Designing a minibinder against a bacterial rhodanese domain

The target, from a bacterial rhodanese domain-containing protein: MHTIISRDQLKTLLNRSEELVLVNSLSTEEFEHEHIPGSINIPADEIERLASSLLKEDDLIVVYSSSPRCMISAVAADKLTTIGYENVLRFSGGITEWEAAGFPVEQGYSARGKAA

The starting binder, a helical protein of 78 residues: DSFDALMENYDALYSEPFLEILYKRLLAAMDRSPDGRLTREDVRRILPGIPEEIVDEFYNQFKNMSPDNIAALKRLLQ

Here is the predicted structure of the unmutated complex.
Amino acid sequence: MHTIISRDQLKTLLNRSEELVLVNSLSTEEFEHEHIPGSINIPADEIERLASSLLKEDDLIVVYSSSPRCMISAVAADKLTTIGYENVLRFSGGITEWEAAGFPVEQGYSARGKAA
Amino acid sequence: DSFDALMENYDALYSEPFLEILYKRLLAAMDRSPDGRLTREDVRRILPGIPEEIVDEFYNQFKNMSPDNIAALKRLLQ
Repeated sequence: MHTIISRDQLKTLLNRSEELVLVNSLSTEEFEHEHIPGSINIPADEIERLASSLLKEDDLIVVYSSSPRCMISAVAADKLTTIGYENVLRFSGGITEWEAAGFPVEQGYSARGKAA
Repeated sequence: DSFDALMENYDALYSEPFLEILYKRLLAAMDRSPDGRLTREDVRRILPGIPEEIVDEFYNQFKNMSPDNIAALKRLLQ
């Protein structure tokens, strides 16, 4: 089971220099278009395959997706808890709520051309 | 602004308990479909009068959802 946190709770966690891992559960294309600064991307479809290479079992993990209407972050959080991550929080408001508060977002491009 | 008021109303309608009921209905419509796919008309029927942008949002979300994510969502909502 995972706990839902508010935008203000997430902002507080980020400001406290906590060792949290902020996970964008959207597609890589969506992540590159915009994401919360400091996020890593683990698409909900790829959590079972990628989580162990990107996350430690005792990490404080905050997962989010696009908007309050989107349940992809709930799916991602459920997958993480099912495979054994104990400290999973969900920011249900997503990018849309973050932007509506006037908080910054980043854009990123695929590094595939460099990594070839 | 009437657009801003509409967005506020839609956010209130999508509280977590309401959203769970909505997703159960969308999944049931998808399961009743002959090809296992949710249609835009299914979304319009379940949420009459919503803006087409929101219809497209739900449609594309379900169209792109993997079988593993669908199963996980169903388990979450049971």

The site centers on a target helix carrying Met71, Ile72, Ala74, Val75, Asp78 and Lys79. Just before it runs a loop with Pro68, Arg69 and Cys70, and nearby lie His2, Ile4, Asp45 and the strand residue Arg90. Every structure and binding effect described here is computed, not measured.

Step 1 mutates binder tyrosine 23 to tryptophan and glutamate 57 to asparagine. Tyr23 hydrogen-bonds to the backbone of target Arg69 and rests against Met71, while Glu57 bonds to target Ser67 and forms a salt bridge with Arg69. For binding, the pair is predicted to be detrimental, and it is dropped. The variant cannot be placed reliably on the target. Losing a hydroxyl and a negative charge around target Arg69 is a plausible cause, though the two are not separated.

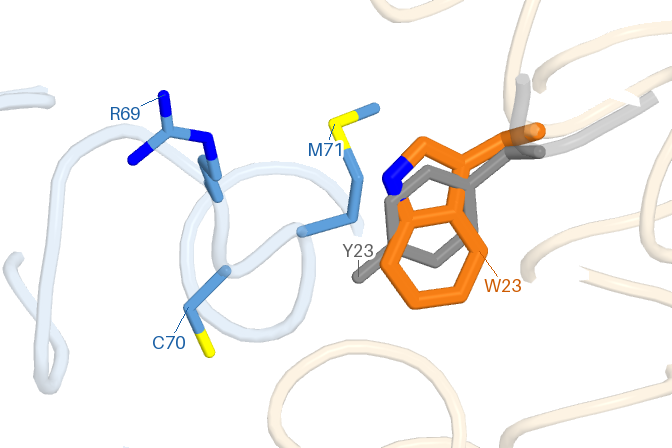
Tyrosine 23 to tryptophan beside target Arg69, Cys70 and Met71, with the old side chain gray, the new one orange and target residues blue. Here and below, any dashes link polar atoms that lie close in one sampled model; the discussion ignores those that don't recur across predictions.

Step 2 changes asparagine 69 to glutamine and leucine 73 to phenylalanine in the binder's sixth helix. Asn69 hydrogen-bonds to target Asp45 and Lys79 and touches Val75, and Leu73 lies against target Met71 and Val75. The computed verdict is strongly destabilizing for binding, so the starting design stays. No dependable bound arrangement emerges. Both replacements are larger and may crowd the target helix.

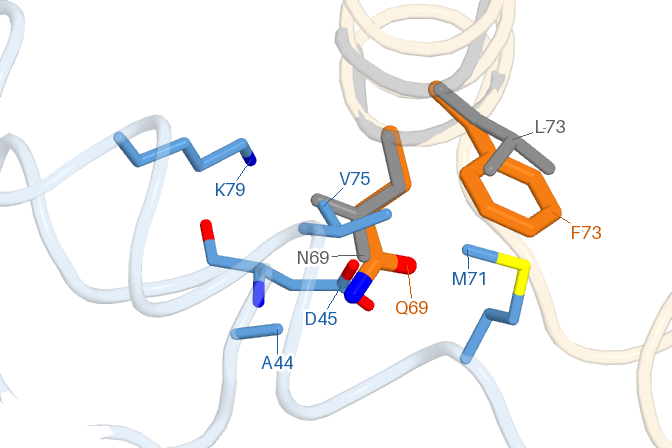
Asparagine 69 to glutamine and leucine 73 to phenylalanine, laid onto the earlier design's pose, near target Asp45, Met71, Val75 and Lys79.

Step 3 takes leucine 19 to valine and leucine 76 to tyrosine. Leu19 touches target Arg69 and Met71, and Leu76 only target Ala74. Against the starting design, this variant wins on predicted affinity and becomes the best design so far. Val19 keeps both partners, while Tyr76 reaches target His2, Met71, Ala74 and Asp78. The ring's broader coverage may help, but neither mutation is tested alone.

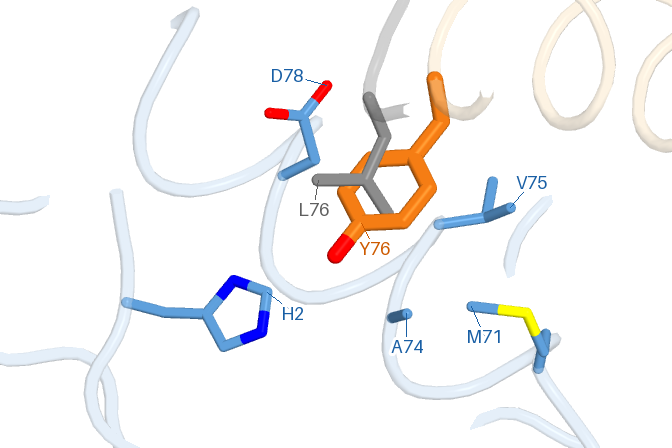
Leucine 76 to tyrosine among target His2, Met71, Ala74, Val75 and Asp78.

Step 4 changes glutamate 57 to lysine and glutamine 61 to lysine. Glu57 engages target Ser67 and Arg69, and Gln61 now sits against target Cys70. In the model, this seems to hurt binding badly, and it is discarded. Lys57 finds no lasting partner, and Lys61 only grazes target Cys70. Replacing a salt bridge with positive charges near target Arg69 probably turns attraction into repulsion.

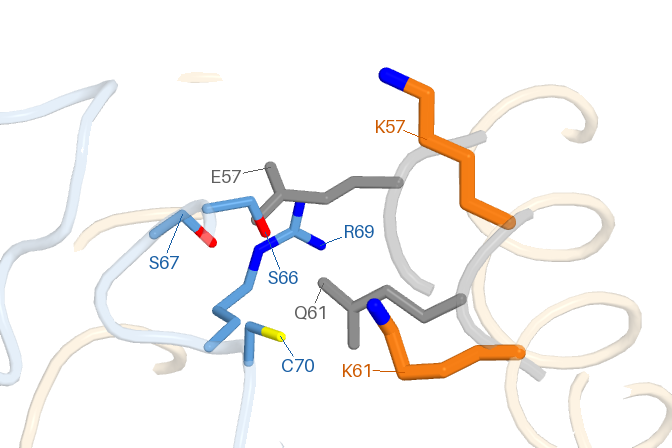
Glutamate 57 to lysine and glutamine 61 to lysine near target Ser67, Arg69 and Cys70.

Step 5 combines valine 19 to isoleucine, arginine 45 to glutamate and tyrosine 76 to leucine. Val19 and Tyr76 hold the contacts gained or kept in step 3, and binder Arg45 has none. The variant is expected to leave the binder about as able to bind, and it is not adopted. Ile19 keeps valine's partners, Glu45 stays off the interface, and Leu76 touches target Ala74, Val75 and Asp78. Leucine can evidently serve in this combination, which cautions against crediting step 3 to tyrosine alone.

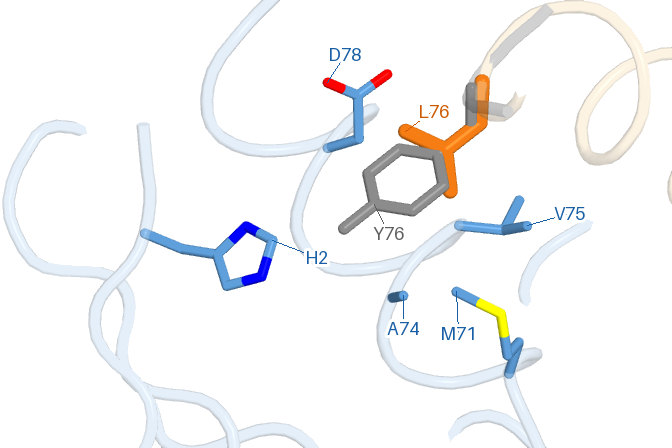
Tyrosine 76 to leucine among target His2, Met71, Ala74, Val75 and Asp78.

Step 6 mutates valine 19 to proline, in the third helix facing target Arg69 and Met71. For predicted binding, this is highly detrimental, and valine stays. Pro19 loses both contacts, and binder Leu13 and Tyr14 slip off the same target loop. Proline lacks the backbone hydrogen that a helix uses for bonding, so it likely distorts a position where leucine, valine and isoleucine all fit.

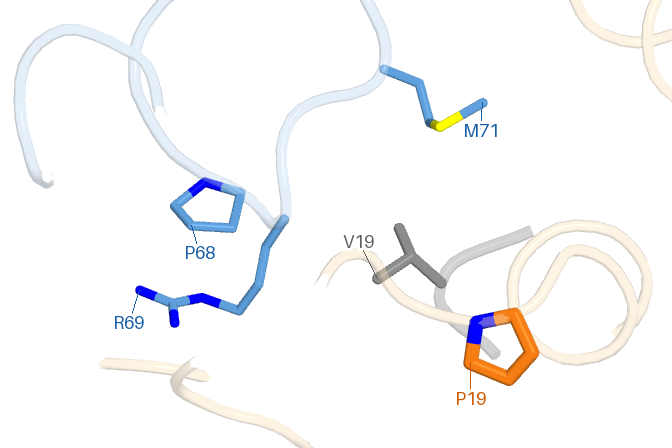
Valine 19 to proline beside target Pro68, Arg69 and Met71.

Step 7 changes glutamate 20 to phenylalanine and glycine 49 to aspartate. Glu20 touches target Met71, while Gly49 sits in a loop without target contact. The modelled verdict is destabilizing for binding, and both are dropped. Phe20 still meets target Met71 and Asp49 meets nothing, but binder Tyr23 loses a hydrogen bond to the Met71 backbone. The ring may disturb its neighbors, or the loop may need glycine's flexibility.

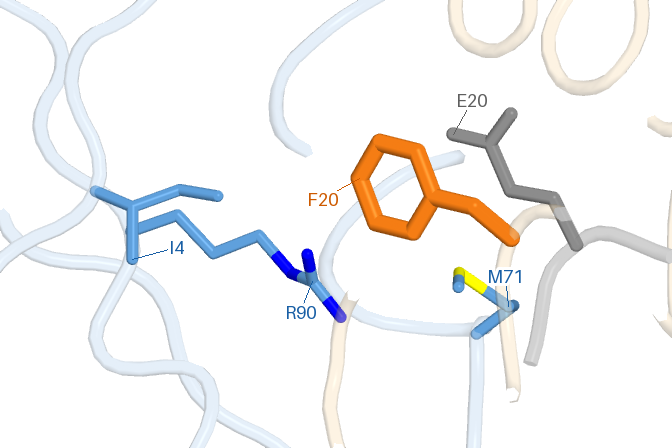
Glutamate 20 to phenylalanine near target Ile4, Met71 and Arg90.

Step 8 takes leucine 73 to tyrosine, where the leucine rests on target Val75. Against the best design so far, the variant loses heavily on predicted affinity and is set aside. Its placement on the target is uncertain. Together with the phenylalanine in step 2, this suggests too little room for an aromatic ring.

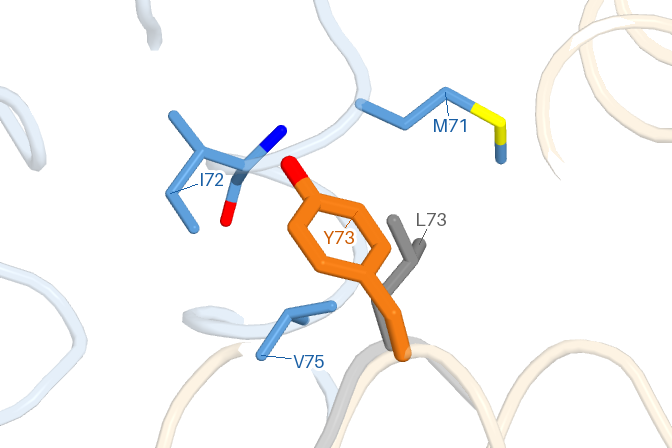
Leucine 73 to tyrosine beside target Met71, Ile72 and Val75.

Step 9 mutates tyrosine 14 to aspartate in the second helix, where the ring touches target Pro68. This seems to help modelled binding, and it is carried forward. Asp14 keeps that contact and adds a salt bridge to target Arg69. Because the mutation stands alone, the credit is its own, and the likely reason is a further negative charge beside that arginine.

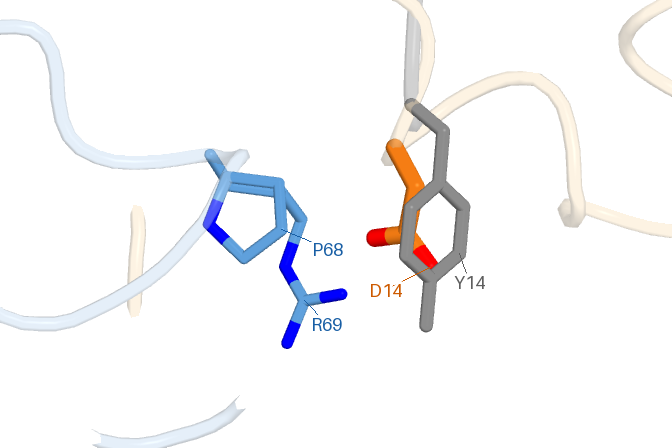
Tyrosine 14 to aspartate beside target Pro68 and Arg69.

Step 10 combines methionine 7 to leucine, leucine 22 to isoleucine and asparagine 69 to aspartate. The first two make no lasting target contact, while Asn69 touches target Ala44 and Val75 and hydrogen-bonds to Asp45 and Lys79. The variant is expected to leave the binder better able to bind, and all three are kept. Asp69 gives up target Ala44 and Asp45, stays against Val75 and forms a salt bridge with Lys79. Binder Ala72 also gains contact with target Val75 and Asp78. The charge pair is a plausible explanation, though the other mutations could contribute through the fold.

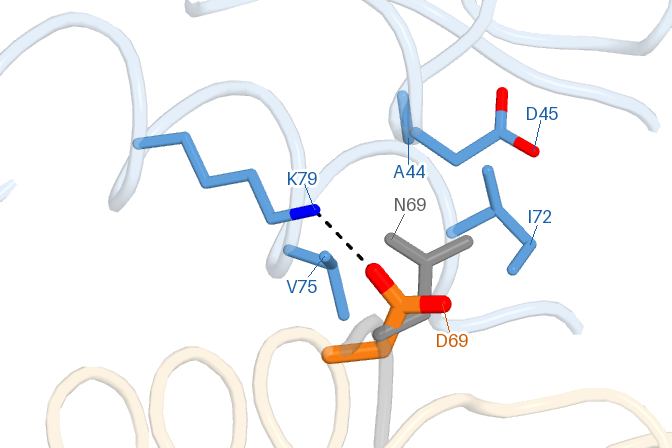
Asparagine 69 to aspartate near target Ala44, Asp45, Val75 and Lys79.

Step 11 changes glutamate 16 to lysine, phenylalanine 58 to tyrosine and aspartate 68 to proline. Glu16 touches target Ile4 and pairs with Arg90, Phe58 lies against target Arg69, and Asp68 brushes target Lys79. For binding, the set is predicted to be very detrimental, and it is rejected. Tyr58 and Pro68 keep the old contacts, while Lys16 retains target Ile4 but loses the salt bridge. Charge reversal beside target Arg90 is a likely cause, although a proline in the sixth helix may also cost something.

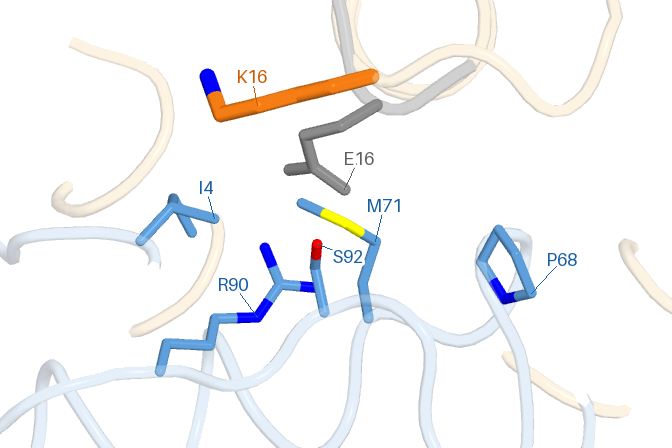
Glutamate 16 to lysine near target Ile4, Met71 and Arg90.

Step 12 takes glutamate 16 to tyrosine, aspartate 69 to valine and tyrosine 76 to glycine. The two acids pair with target Arg90 and Lys79, respectively, and Tyr76 now hydrogen-bonds to target Arg90 while covering His2, Met71 and Ala74. The computed verdict is severely destabilizing for binding, and nothing is kept. Tyr16 and Gly76 hold no partners, and Val69 touches target Ala44, Asp45 and Val75. Losing both salt bridges and the ring probably adds up.

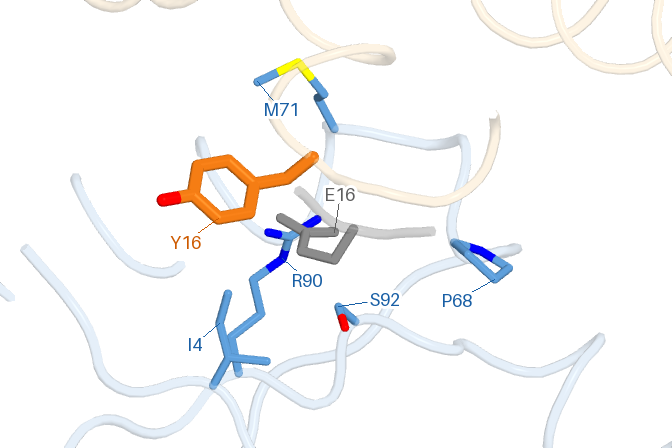
Glutamate 16 to tyrosine near target Ile4, Met71 and Arg90.

Step 13 combines valine 19 to proline, tyrosine 23 to phenylalanine and aspartate 69 to glutamine. Val19 and Tyr23 both meet target Arg69 and Met71, and Asp69 meets target Val75 and Lys79. This variant loses by a wide margin on predicted affinity and is dropped. The model offers no trustworthy complex. Pro19 alone did great damage in step 6, so little can be learned about the other two.

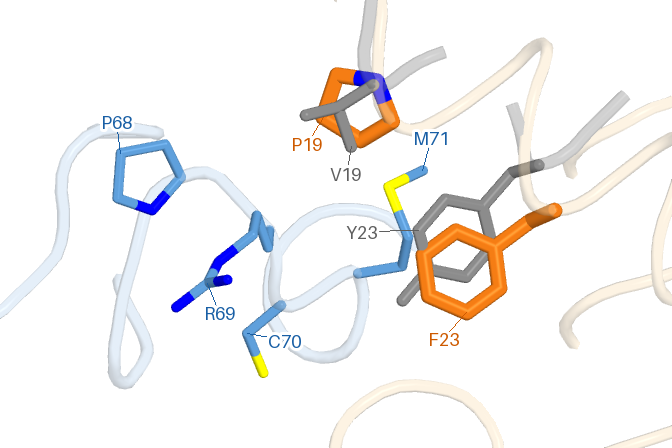
Tyrosine 23 to phenylalanine and valine 19 to proline beside target Pro68, Arg69 and Met71.

Step 14 mutates tyrosine 10 to proline and isoleucine 54 to valine. Tyr10 only skims target Arg69, and Ile54 now has no stable partner. The pair seems not to matter for predicted binding, so the best design so far stands. Neither new residue holds a target contact, though binder Leu13 regains target Arg69. Proline may be tolerated here because this position contributes little to the interface.

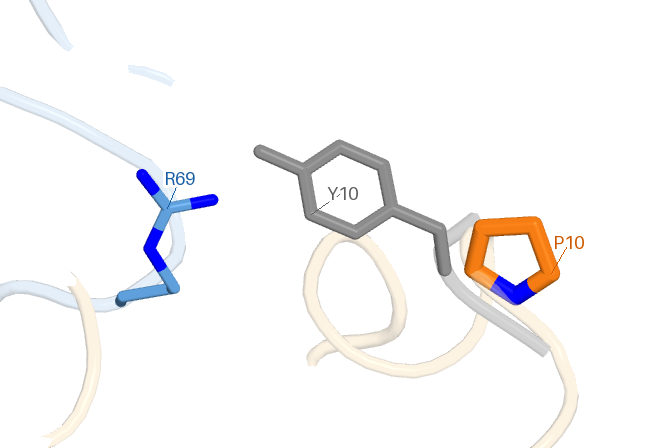
Tyrosine 10 to proline near target Arg69.

Step 15 changes aspartate 69 to leucine, leucine 73 to glutamine, arginine 75 to histidine and tyrosine 76 to arginine. Asp69 pairs with target Lys79 and Arg75 with target Asp78, while Leu73 and Tyr76 both touch target Met71. The variant is expected to leave the binder far less able to bind, and it is discarded. His75 loses contact, but Leu69, Gln73 and Arg76 all touch target Val75, and Gln73 bonds to the Met71 backbone. These gains apparently cannot replace two salt bridges and the tyrosine's bond to target Arg90.

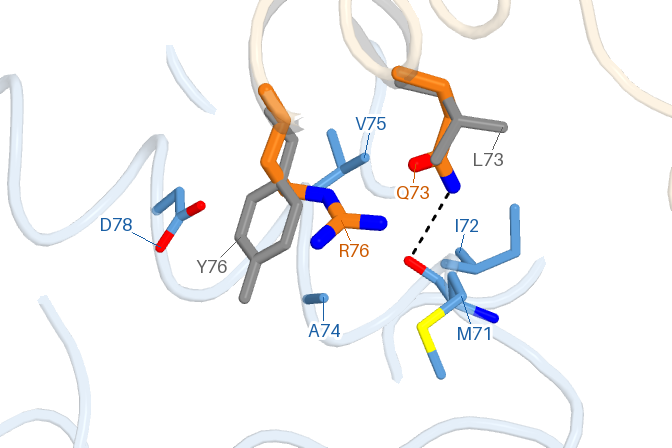
Tyrosine 76 to arginine and leucine 73 to glutamine, with the old binder laid onto the new pose, near target Met71, Ala74, Val75 and Asp78.

Step 16 combines tyrosine 10 to proline, aspartate 14 to glutamate, glutamate 20 to glutamine and isoleucine 54 to valine. Tyr10 skims target Arg69, Asp14 engages target Pro68 and Arg69, Glu20 lightly brushes target Ile4, Met71 and Arg90, and Ile54 has no partner. For binding, the set is predicted to be beneficial, and it is kept. Glu14 and Gln20 preserve the old contacts, Pro10 has none, and Val54 touches target Arg69. Since Pro10 and Val54 were neutral in step 14, the gain probably involves Glu14, Gln20 or both. The contacts do not show why.

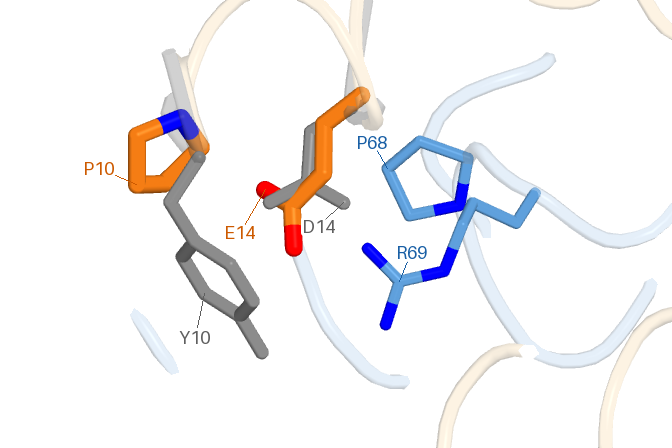
Aspartate 14 to glutamate and tyrosine 10 to proline beside target Pro68 and Arg69.

The overall best design carries the mutations from steps 3, 9, 10 and 16, and is predicted to bind far better than the start, with a confidently modelled interface.

Its sequence: DSFDALLENPDALESEPFVQIIYKRLLAAMDRSPDGRLTREDVRRILPGIPEEVVDEFYNQFKNMSPDDIAALKRYLQ

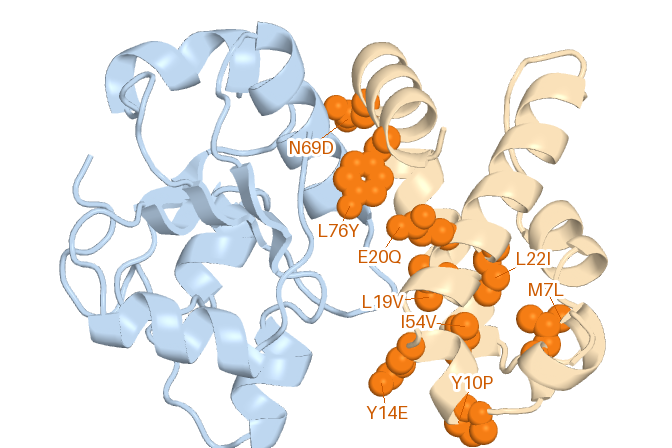
The final complex, with the target pale blue, the binder pale orange and side chains that differ from the start as orange spheres.

The predictions favor a binder that answers this target's positive charges with acids: positions 14 and 57 for target Arg69, position 16 for target Arg90, and position 69 for target Lys79. Binder Arg75 supplies the opposite charge for target Asp78. The best evidence is for the acid at 14, since the other positions changed only in combinations.

Around target Met71 and the helix it begins, the predictions favor a branched aliphatic residue at binder position 19, leucine at 73 and tyrosine at 23, which also bonds to the target Arg69 backbone. Position 76 suits a sizeable hydrophobic side chain, with tyrosine able to reach target Arg90. They weigh against proline at 19, aromatic rings at 73, lysines facing the target's arginines, and trading salt bridges for nonpolar contact.